Student: The target is a PadR family transcriptional regulator from a Gemmatimonadota bacterium.

Target sequence: MPRPSDPRTPPLRPPVFHILLALAGQDLHGLGIADEVEKASGGALELGPATLYRSLAELSDHGLVTVLPKGPPGADPRRKYYRITEPGRELVTTEATRLAGVLEVARARSVLPRGT

Starting minibinder: MSEETKALREMLEDMKKKLHENPIDASKPEERKKWAEEMLAKYQSDPEHAEIFAELIFQVLDIMEKHGGKLSKEEVDRIADNMIAELEEEDARQ

The two are predicted to dock like this:
Amino acid sequence: MPRPSDPRTPPLRPPVFHILLALAGQDLHGLGIADEVEKASGGALELGPATLYRSLAELSDHGLVTVLPKGPPGADPRRKYYRITEPGRELVTTEATRLAGVLEVARARSVLPRGT
Amino acid sequence: MSEETKALREMLEDMKKKLHENPIDASKPEERKKWAEEMLAKYQSDPEHAEIFAELIFQVLDIMEKHGGKLSKEEVDRIADNMIAELEEEDARQ
């Protein structure tokens, strides 16, 4: 890939944010991550296999996720399961906090519907 | 097109050919396992791309599990062609 932006630089690209958010809840393999991302985004973000693999490799290279040495009992040992690292948790927390601030502006300007 | 994308495209075309020649019933774990073992055995010997080959093979396996029935030629083509299109789109963004 040509010079992609550093995955740690805000604002986080949507695949970066959503993968970290999915893994903050539990350790997952690739399709499990894609399923959680689709669910959490209300269907707005569907990560295909290539995007997912390349994003996970980038996140792993930057120490934001790690590949577990073993998957759960019964899993094929060649299948990769991923866990968010402490730097990954800090990053997604920082970005979520930034987004919460944006939502406060939206609420103050009546962009958000009443009761949300 | 990157060398990685060319290698992955070739694997996915080979997947289509193999499944056309020897269709499987995706609801049967032993048939899915046999298919995955054959693909892994062929493609994990390439140390440059072994990791992404394995990742894509397992993602296809997950799609098969969700499908839950005999894979038609058209369904195999759709799975492979969707992945190929995504690979080419990712390369085009460079």
């Amino acid at each position: 890939m040509p010079r992609p932006s550093d995955p740690r630089t805000p604002p986080l690209r949507p695949p970066v944010f959503h993968i970290l958010l999915a893994l903050a809840g539990q350790d997952l393999h690739g399709l499990g991550i894609a399923d959680e991302v689709e669910k959490a985004s209300g269907g707005a973000l569907e990560l295909g296999p290539a995007t997912l693999y390349r994003s996970l490799a980038e996140l792993s290279d930057h120490g934001l996720v790690t590949v577990l040495p073993k998957g759960p009992p019964g899993a094929d040992p060649r299948r990769k399961y991923y866990r968010i690292t402490e730097p990954g948790r800090e990053l997604v927390t920082t970005e979520a906090t930034r987004l919460a601030g944006v939502l406060e502006v939206a609420r103050a300007r009546s962009v958000l519907p009443r009761g949300t | 097109m990157s060398e990685e994308t060319k290698a992955l495209r070739e694997m996915l075309e080979d997947m289509k050919k193999k499944l056309h020649e020897n269709p499987i019933d995706a609801s049967k774990p032993e048939e899915r396992k046999k298919w995955a073992e054959e693909m892994l055995a062929k493609y994990q010997s390439d140390p440059e791309h072994a990791e992404i080959f394995a990742e894509l093979i397992f993602q296809v396996l997950d799609i098969m599990e969700k499908h839950g029935g005999k894979l038609s030629k058209e369904e195999v083509d759709r799975i492979a062609d969707n992945m190929i299109a995504e690979l080419e789109e990712e390369d085009a963004r460079q």

Tutor: All structures and binding outcomes here are predictions from modelled complexes, not measurements.

Student: Is binding preserved with Leu40Phe in the binder?

Tutor: Preserved and improved, by prediction, so this becomes the running best. Leu40, in the binder's second helix, packs against Arg78 in a target loop, and Phe40 does too. An aromatic face may suit arginine's flat, charged end better. The gain comes despite binder Asp91 losing its salt bridge to target Arg54.

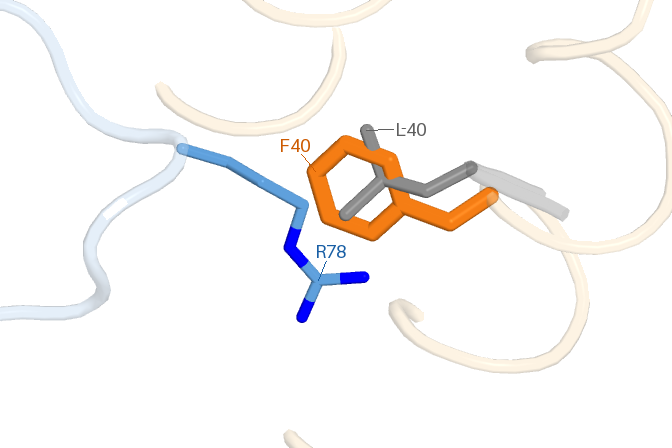
Leu40Phe beside target Arg78, with the old side chain gray, the new one orange and the target blue. Throughout, dashed lines are the polar contacts of just the one model drawn; the text counts only contacts that most of the models share.

Student: Would you keep or drop Glu37Pro, Ile52Val, Phe58Lys and Met83Phe together?

Tutor: Drop them; predicted binding suffers badly, and the binder has no reliable placement. Before, Glu37 pairs with target Arg78, Ile52 rests on Tyr53, Phe58 lies against Asp76, Arg78 and Arg79, and Met83 grazes Pro49. Proline could disrupt the second helix, and lysine could be repelled by the arginines, but no swap can be singled out.

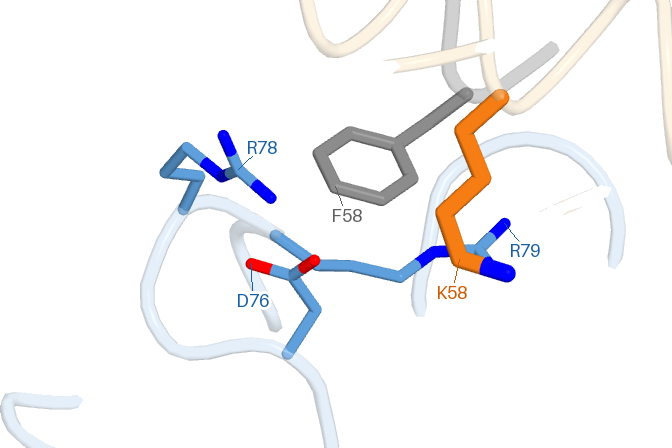
Phe58Lys, with the variant laid onto the earlier pose, near target Asp76, Arg78 and Arg79.

Student: What would you expect Glu86Trp to do to binding?

Tutor: Probably weaken it. Glu86, in the binder's fourth helix, hydrogen-bonds to the backbone of target Ala50 and Thr51 and to the Thr51 side chain. These sit at the start of a helix, where exposed backbone NH groups welcome a negative charge. Trp86 packs on target Leu47, Gly48 and Pro49, which apparently cannot make up for losing those bonds.

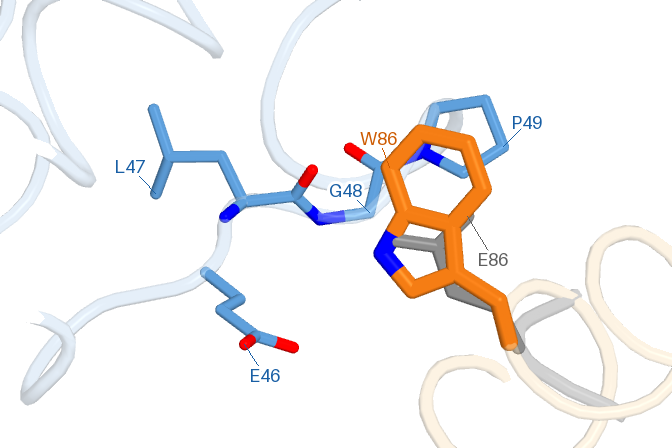
Glu86Trp, with the old binder laid onto the new pose, near target Leu47, Gly48 and Pro49.

Student: Does binding survive Glu86His?

Tutor: No, it's predicted to fall sharply, with no trustworthy pose. Histidine can form hydrogen bonds, but it lacks glutamate's negative charge and flexible reach. Being polar seems insufficient at the tip of that target helix.

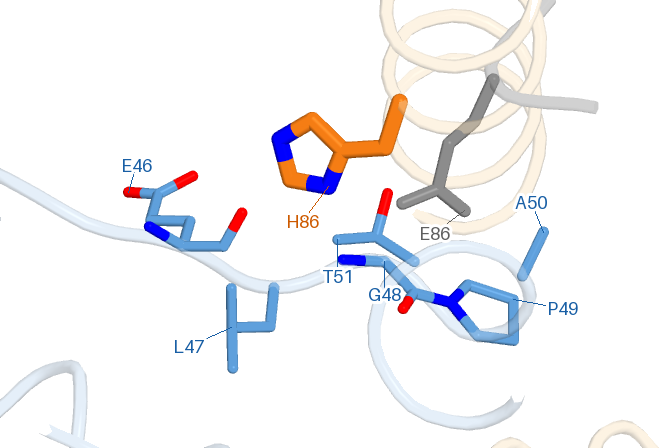
Glu86His beside the target stretch from Glu46 to Thr51.

Student: Keep or drop Glu37Asp with Asn82Asp?

Tutor: Either way; predicted binding hardly shifts, and the running best stands. Asp37 keeps the salt bridge to target Arg78 and no longer sits close to the like charge of target Asp76. Binder position 82, in the fourth helix, makes no lasting contact as either residue.

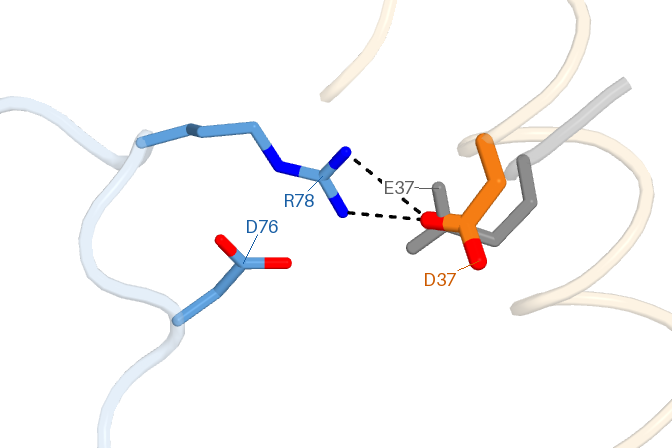
Glu37Asp near target Asp76 and Arg78.

Student: What should Ile63Lys do to binding strength?

Tutor: Probably nothing, so it isn't adopted. Ile63, in the binder's third helix, has no consistent target contact, whereas Lys63 packs on target Leu31. Binder Glu55 gains a hydrogen bond to that leucine's backbone, but binder Glu37 loses its bridge to Arg78. The gains and losses may roughly cancel.

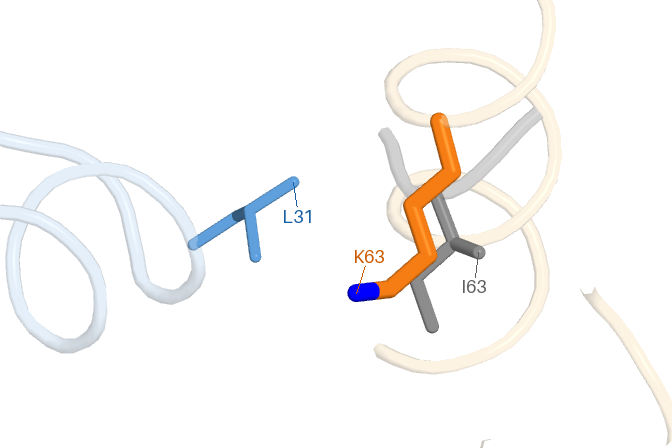
Ile63Lys beside target Leu31.

Student: Is binding preserved with Phe40Met, Glu55Asp, Met83Ser and Glu86Met?

Tutor: No, it's greatly reduced in the prediction, and no dependable pose emerges. Glu55 and Met83 only brush target Gly30 and Pro49 beforehand. The likelier losses are the ring against target Arg78 and the carboxylate bonded to Ala50 and Thr51. The earlier swaps at position 86 make Glu86Met a suspect, though this trial doesn't isolate it.

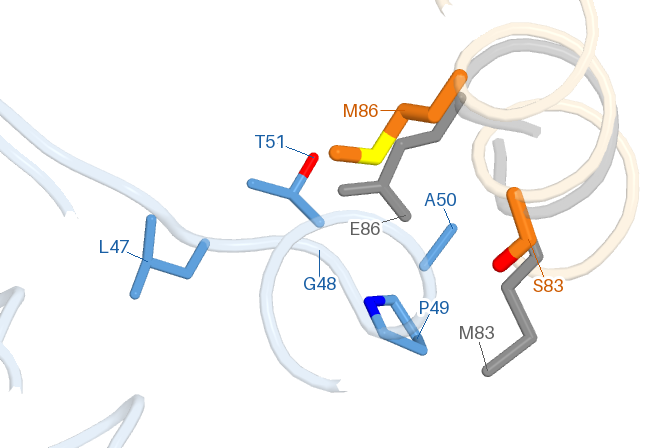
Glu86Met and Met83Ser, with the variant laid onto the earlier pose, near target Leu47 through Thr51.

Student: Would you keep Phe40Leu, Leu56Lys, Lys66Arg and Leu87Met?

Tutor: Drop them; modelled binding suffers heavily, with no settled placement. In the running best, Phe40 meets target Arg78, Leu56 covers Pro49, Lys66 skims Asp35 and Leu87 packs on Ala50. The starting design docks with Leu40, so that reversal is unlikely to explain everything. Putting lysine's charge against the nonpolar Pro49 ring is a plausible further cost.

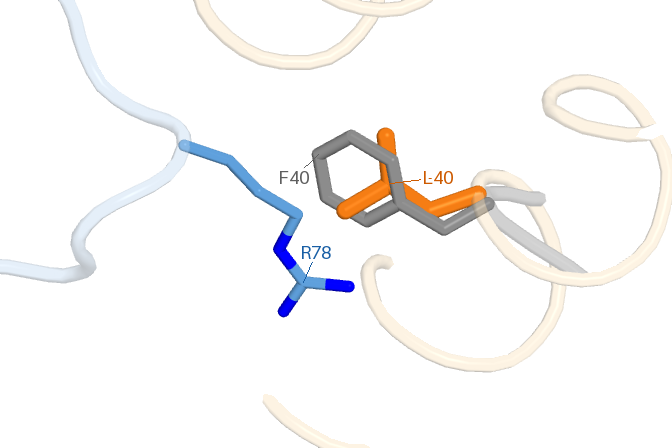
Phe40Leu, with the variant laid onto the earlier pose, beside target Arg78.

Student: What do you expect from Glu51Ser, Gln59Met, Leu87Val and Glu90Ala?

Tutor: Probably stronger binding, and all four enter the running best. In the third helix, Ser51 replaces a salt bridge to target Lys80 with a hydrogen bond, while Met59 keeps glutamine's contact with target Pro49 and adds Leu31. In the fourth, the smaller Val87 and Ala90 ease away from target Ala50 and Arg54, leaving light touches. Methionine's fit against a nonpolar patch is an appealing explanation, but the credit belongs to the group.

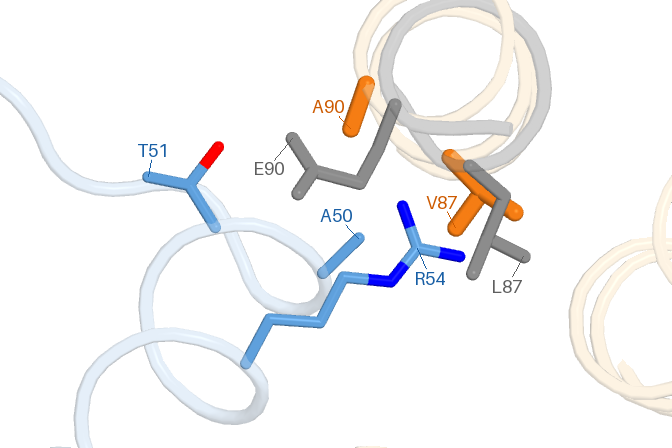
Glu90Ala and Leu87Val near target Ala50, Thr51 and Arg54.

Student: Does binding hold up with Phe58Glu?

Tutor: No, the prediction is much weaker, and the binder's position becomes uncertain. Phe58, in the third helix, packs along target Asp76, Arg78 and Arg79. Glutamate might seem a natural partner for arginines, but it removes the broad ring and brings a like charge toward Asp76. This loop seems to need a surface to lie against.

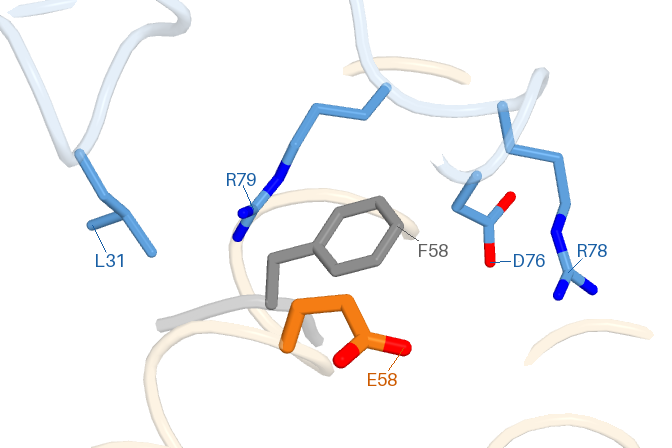
Phe58Glu, with the variant laid onto the earlier pose, near target Leu31, Asp76, Arg78 and Arg79.

Student: Keep or drop Glu37Asp by itself?

Tutor: Either way; computed binding stays about level, so Glu37 remains. Both acids form the salt bridge to target Arg78, suggesting that side-chain length matters little here. Binder Val87 also settles against target Ala50, with no evident benefit.

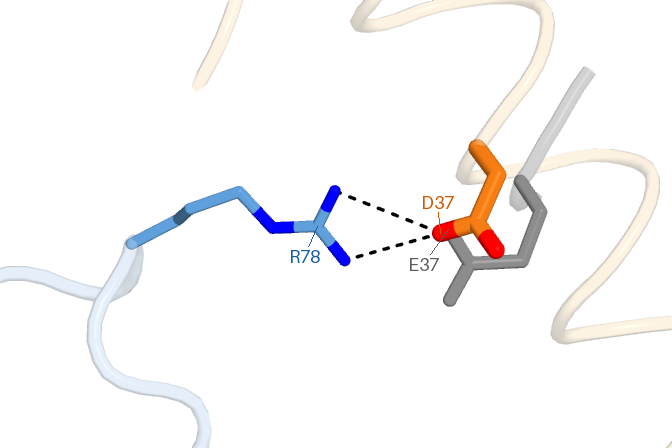
Glu37Asp beside target Arg78.

Student: How would Ile52Ala with Glu86Gln affect binding?

Tutor: They probably weaken it. Ala52 still touches target Tyr53, with less side chain to offer. Gln86 keeps the backbone hydrogen bond to target Ala50 but loses the bonding to Thr51, and binder Leu56 comes off Pro49. That fits a preference for a charged acceptor at 86, although the alanine may share the blame.

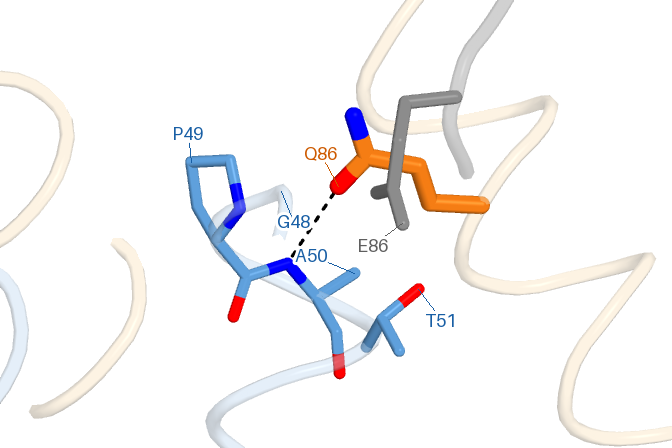
Glu86Gln near target Gly48, Pro49, Ala50 and Thr51.

Student: Is binding preserved with Phe40Tyr and Glu55Asp?

Tutor: No, it's predicted to decline. Tyr40 still packs on target Arg78. Asp55, in the third helix, keeps glutamate's contact with target Tyr53, adds Lys80 and hydrogen-bonds to Tyr82. Elsewhere, though, binder Glu4 and Glu37 lose their salt bridges to Arg54 and Arg78. Local gains may be outweighed by those losses, and either swap could be responsible.

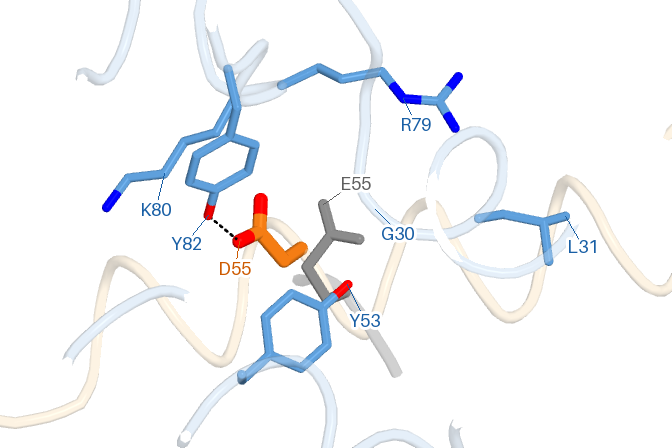
Glu55Asp near target Tyr53, Lys80 and Tyr82.

Student: Would you keep Ser51Asn, Glu55Val, Met59Phe and Glu86Tyr?

Tutor: Drop them; predicted binding suffers. The binder also docks differently, and these positions give up target Lys80, Tyr53, Leu31, Pro49 and Thr51. Asn51 and Val55 now meet target Phe17, Phe59 packs on Leu103, Ala106 and Arg107, and Tyr86 on Gly101, Val102 and Val105. Trading polar groups for greasier ones may favor this other surface, but these contacts say little about fit at the original site.

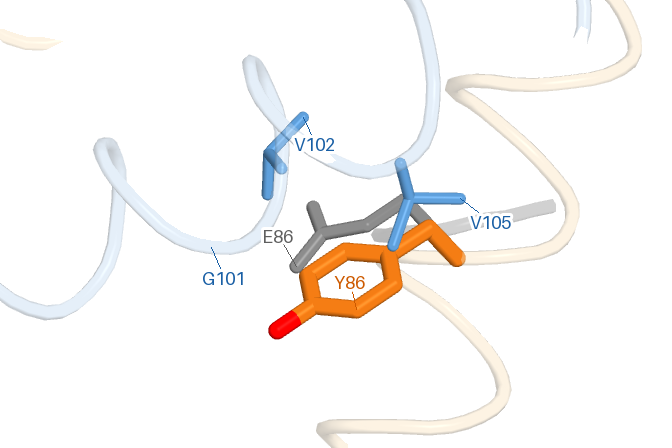
Glu86Tyr, with the old binder laid onto the new pose, near target Gly101, Val102 and Val105.

Student: What would Glu55Gln do to binding?

Tutor: Probably strengthen it, so it joins the running best. Gln55 still packs on target Tyr53, now also on Lys80, and hydrogen-bonds to the backbone of Arg78 and Lys80. Unlike a carboxylate, its amide can donate hydrogen bonds to backbone carbonyls, which may explain the gain. Binder Met59 reaches Tyr53 as well.

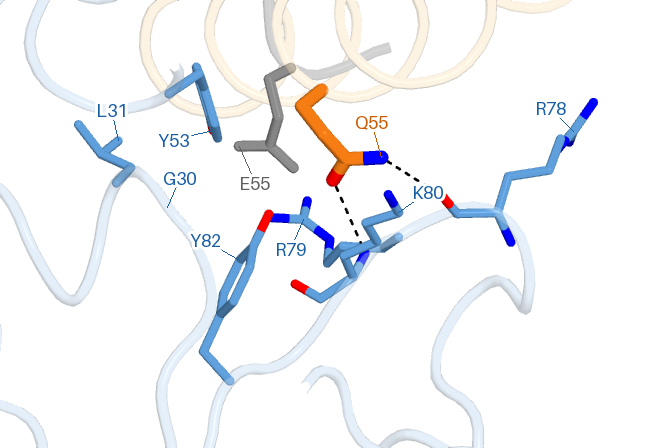
Glu55Gln near target Tyr53, Arg78, Lys80 and Tyr82.

Student: Is binding preserved with Gln55Trp and Ile63Lys?

Tutor: Preserved and improved in the model, and both are carried forward. Trp55 gives up glutamine's bonds to the loop, but nestles among target Gly30, Leu52, Tyr53, Leu56 and Tyr82 and hydrogen-bonds to the Pro49 backbone. Indole suits such a hollow, offering a broad nonpolar face and an NH donor. Binder Ser51 gains a bond to Tyr53, while binder Thr5 loses one to Arg54. Lys63 just brushes target Leu31 and made little difference alone earlier, so tryptophan is the likelier cause.

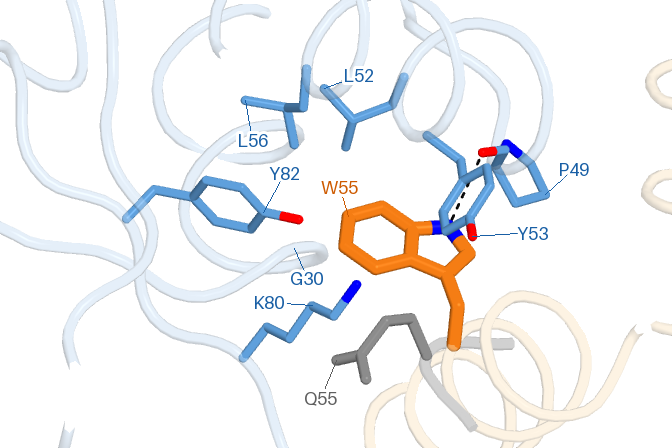
Gln55Trp among target Gly30, Pro49, Leu52, Tyr53, Leu56 and Tyr82.

Student: Keep or drop Ile52Leu with Trp55Glu?

Tutor: Drop them; predicted binding suffers greatly. Binder Leu52 packs on target Tyr53 as isoleucine does. Glu55, however, replaces all of tryptophan's packing with a hydrogen bond to target Tyr82, and binder Met59 loses Gly30 and Leu31. Emptying the hollow probably accounts for much of the fall, though the leucine's share is unknown.

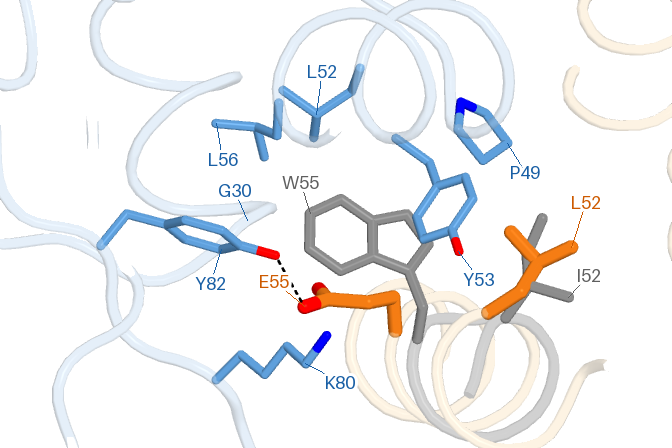
Trp55Glu and Ile52Leu near target Gly30, Tyr53 and Tyr82.

Student: Which design is best overall?

Tutor: The one carrying Leu40Phe, Glu51Ser, Glu55Trp, Gln59Met, Ile63Lys, Leu87Val and Glu90Ala. It is predicted to bind far better than the start, with a confidently modelled interface.

Final sequence: MSEETKALREMLEDMKKKLHENPIDASKPEERKKWAEEMFAKYQSDPEHASIFAWLIFMVLDKMEKHGGKLSKEEVDRIADNMIAEVEEADARQ

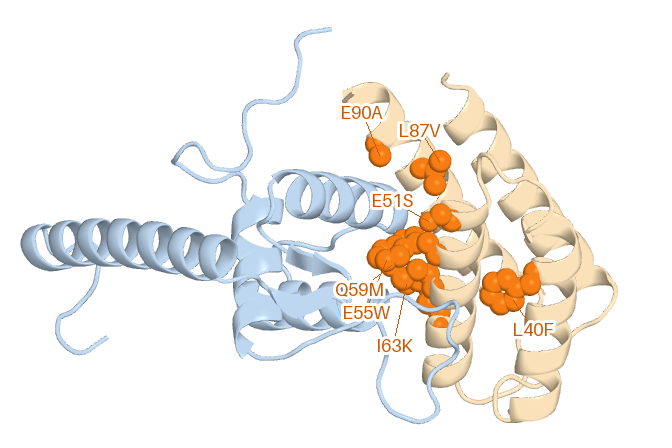
The whole final complex, with the target pale blue, the binder pale orange and side chains that differ from the start as orange spheres.

Student: So what does this target want from a binder?

Tutor: The predictions favor a largely nonpolar third helix. Trp55 fills the hollow by target Tyr53 and Tyr82, flanked by binder Ile52 on Tyr53, Leu56 on Pro49 and Met59 on Leu31 and Pro49. They also favor phenylalanine at binder positions 40 and 58, against the Arg78 loop, and glutamate at 86, capping the target helix at Ala50 and Thr51.

Around that core, binder position 37 takes either acid opposite target Arg78, and small residues are tolerated at 51, 87 and 90. Binder Glu4, Asp62 and Lys66 pair with target Arg54, Arg79 and Asp35, though their individual worth is untested.

The predictions argue against replacing Glu86, even with another polar residue, and against trading the rings at 55 or 58 for charged side chains, however inviting the target's nearby positive charges look.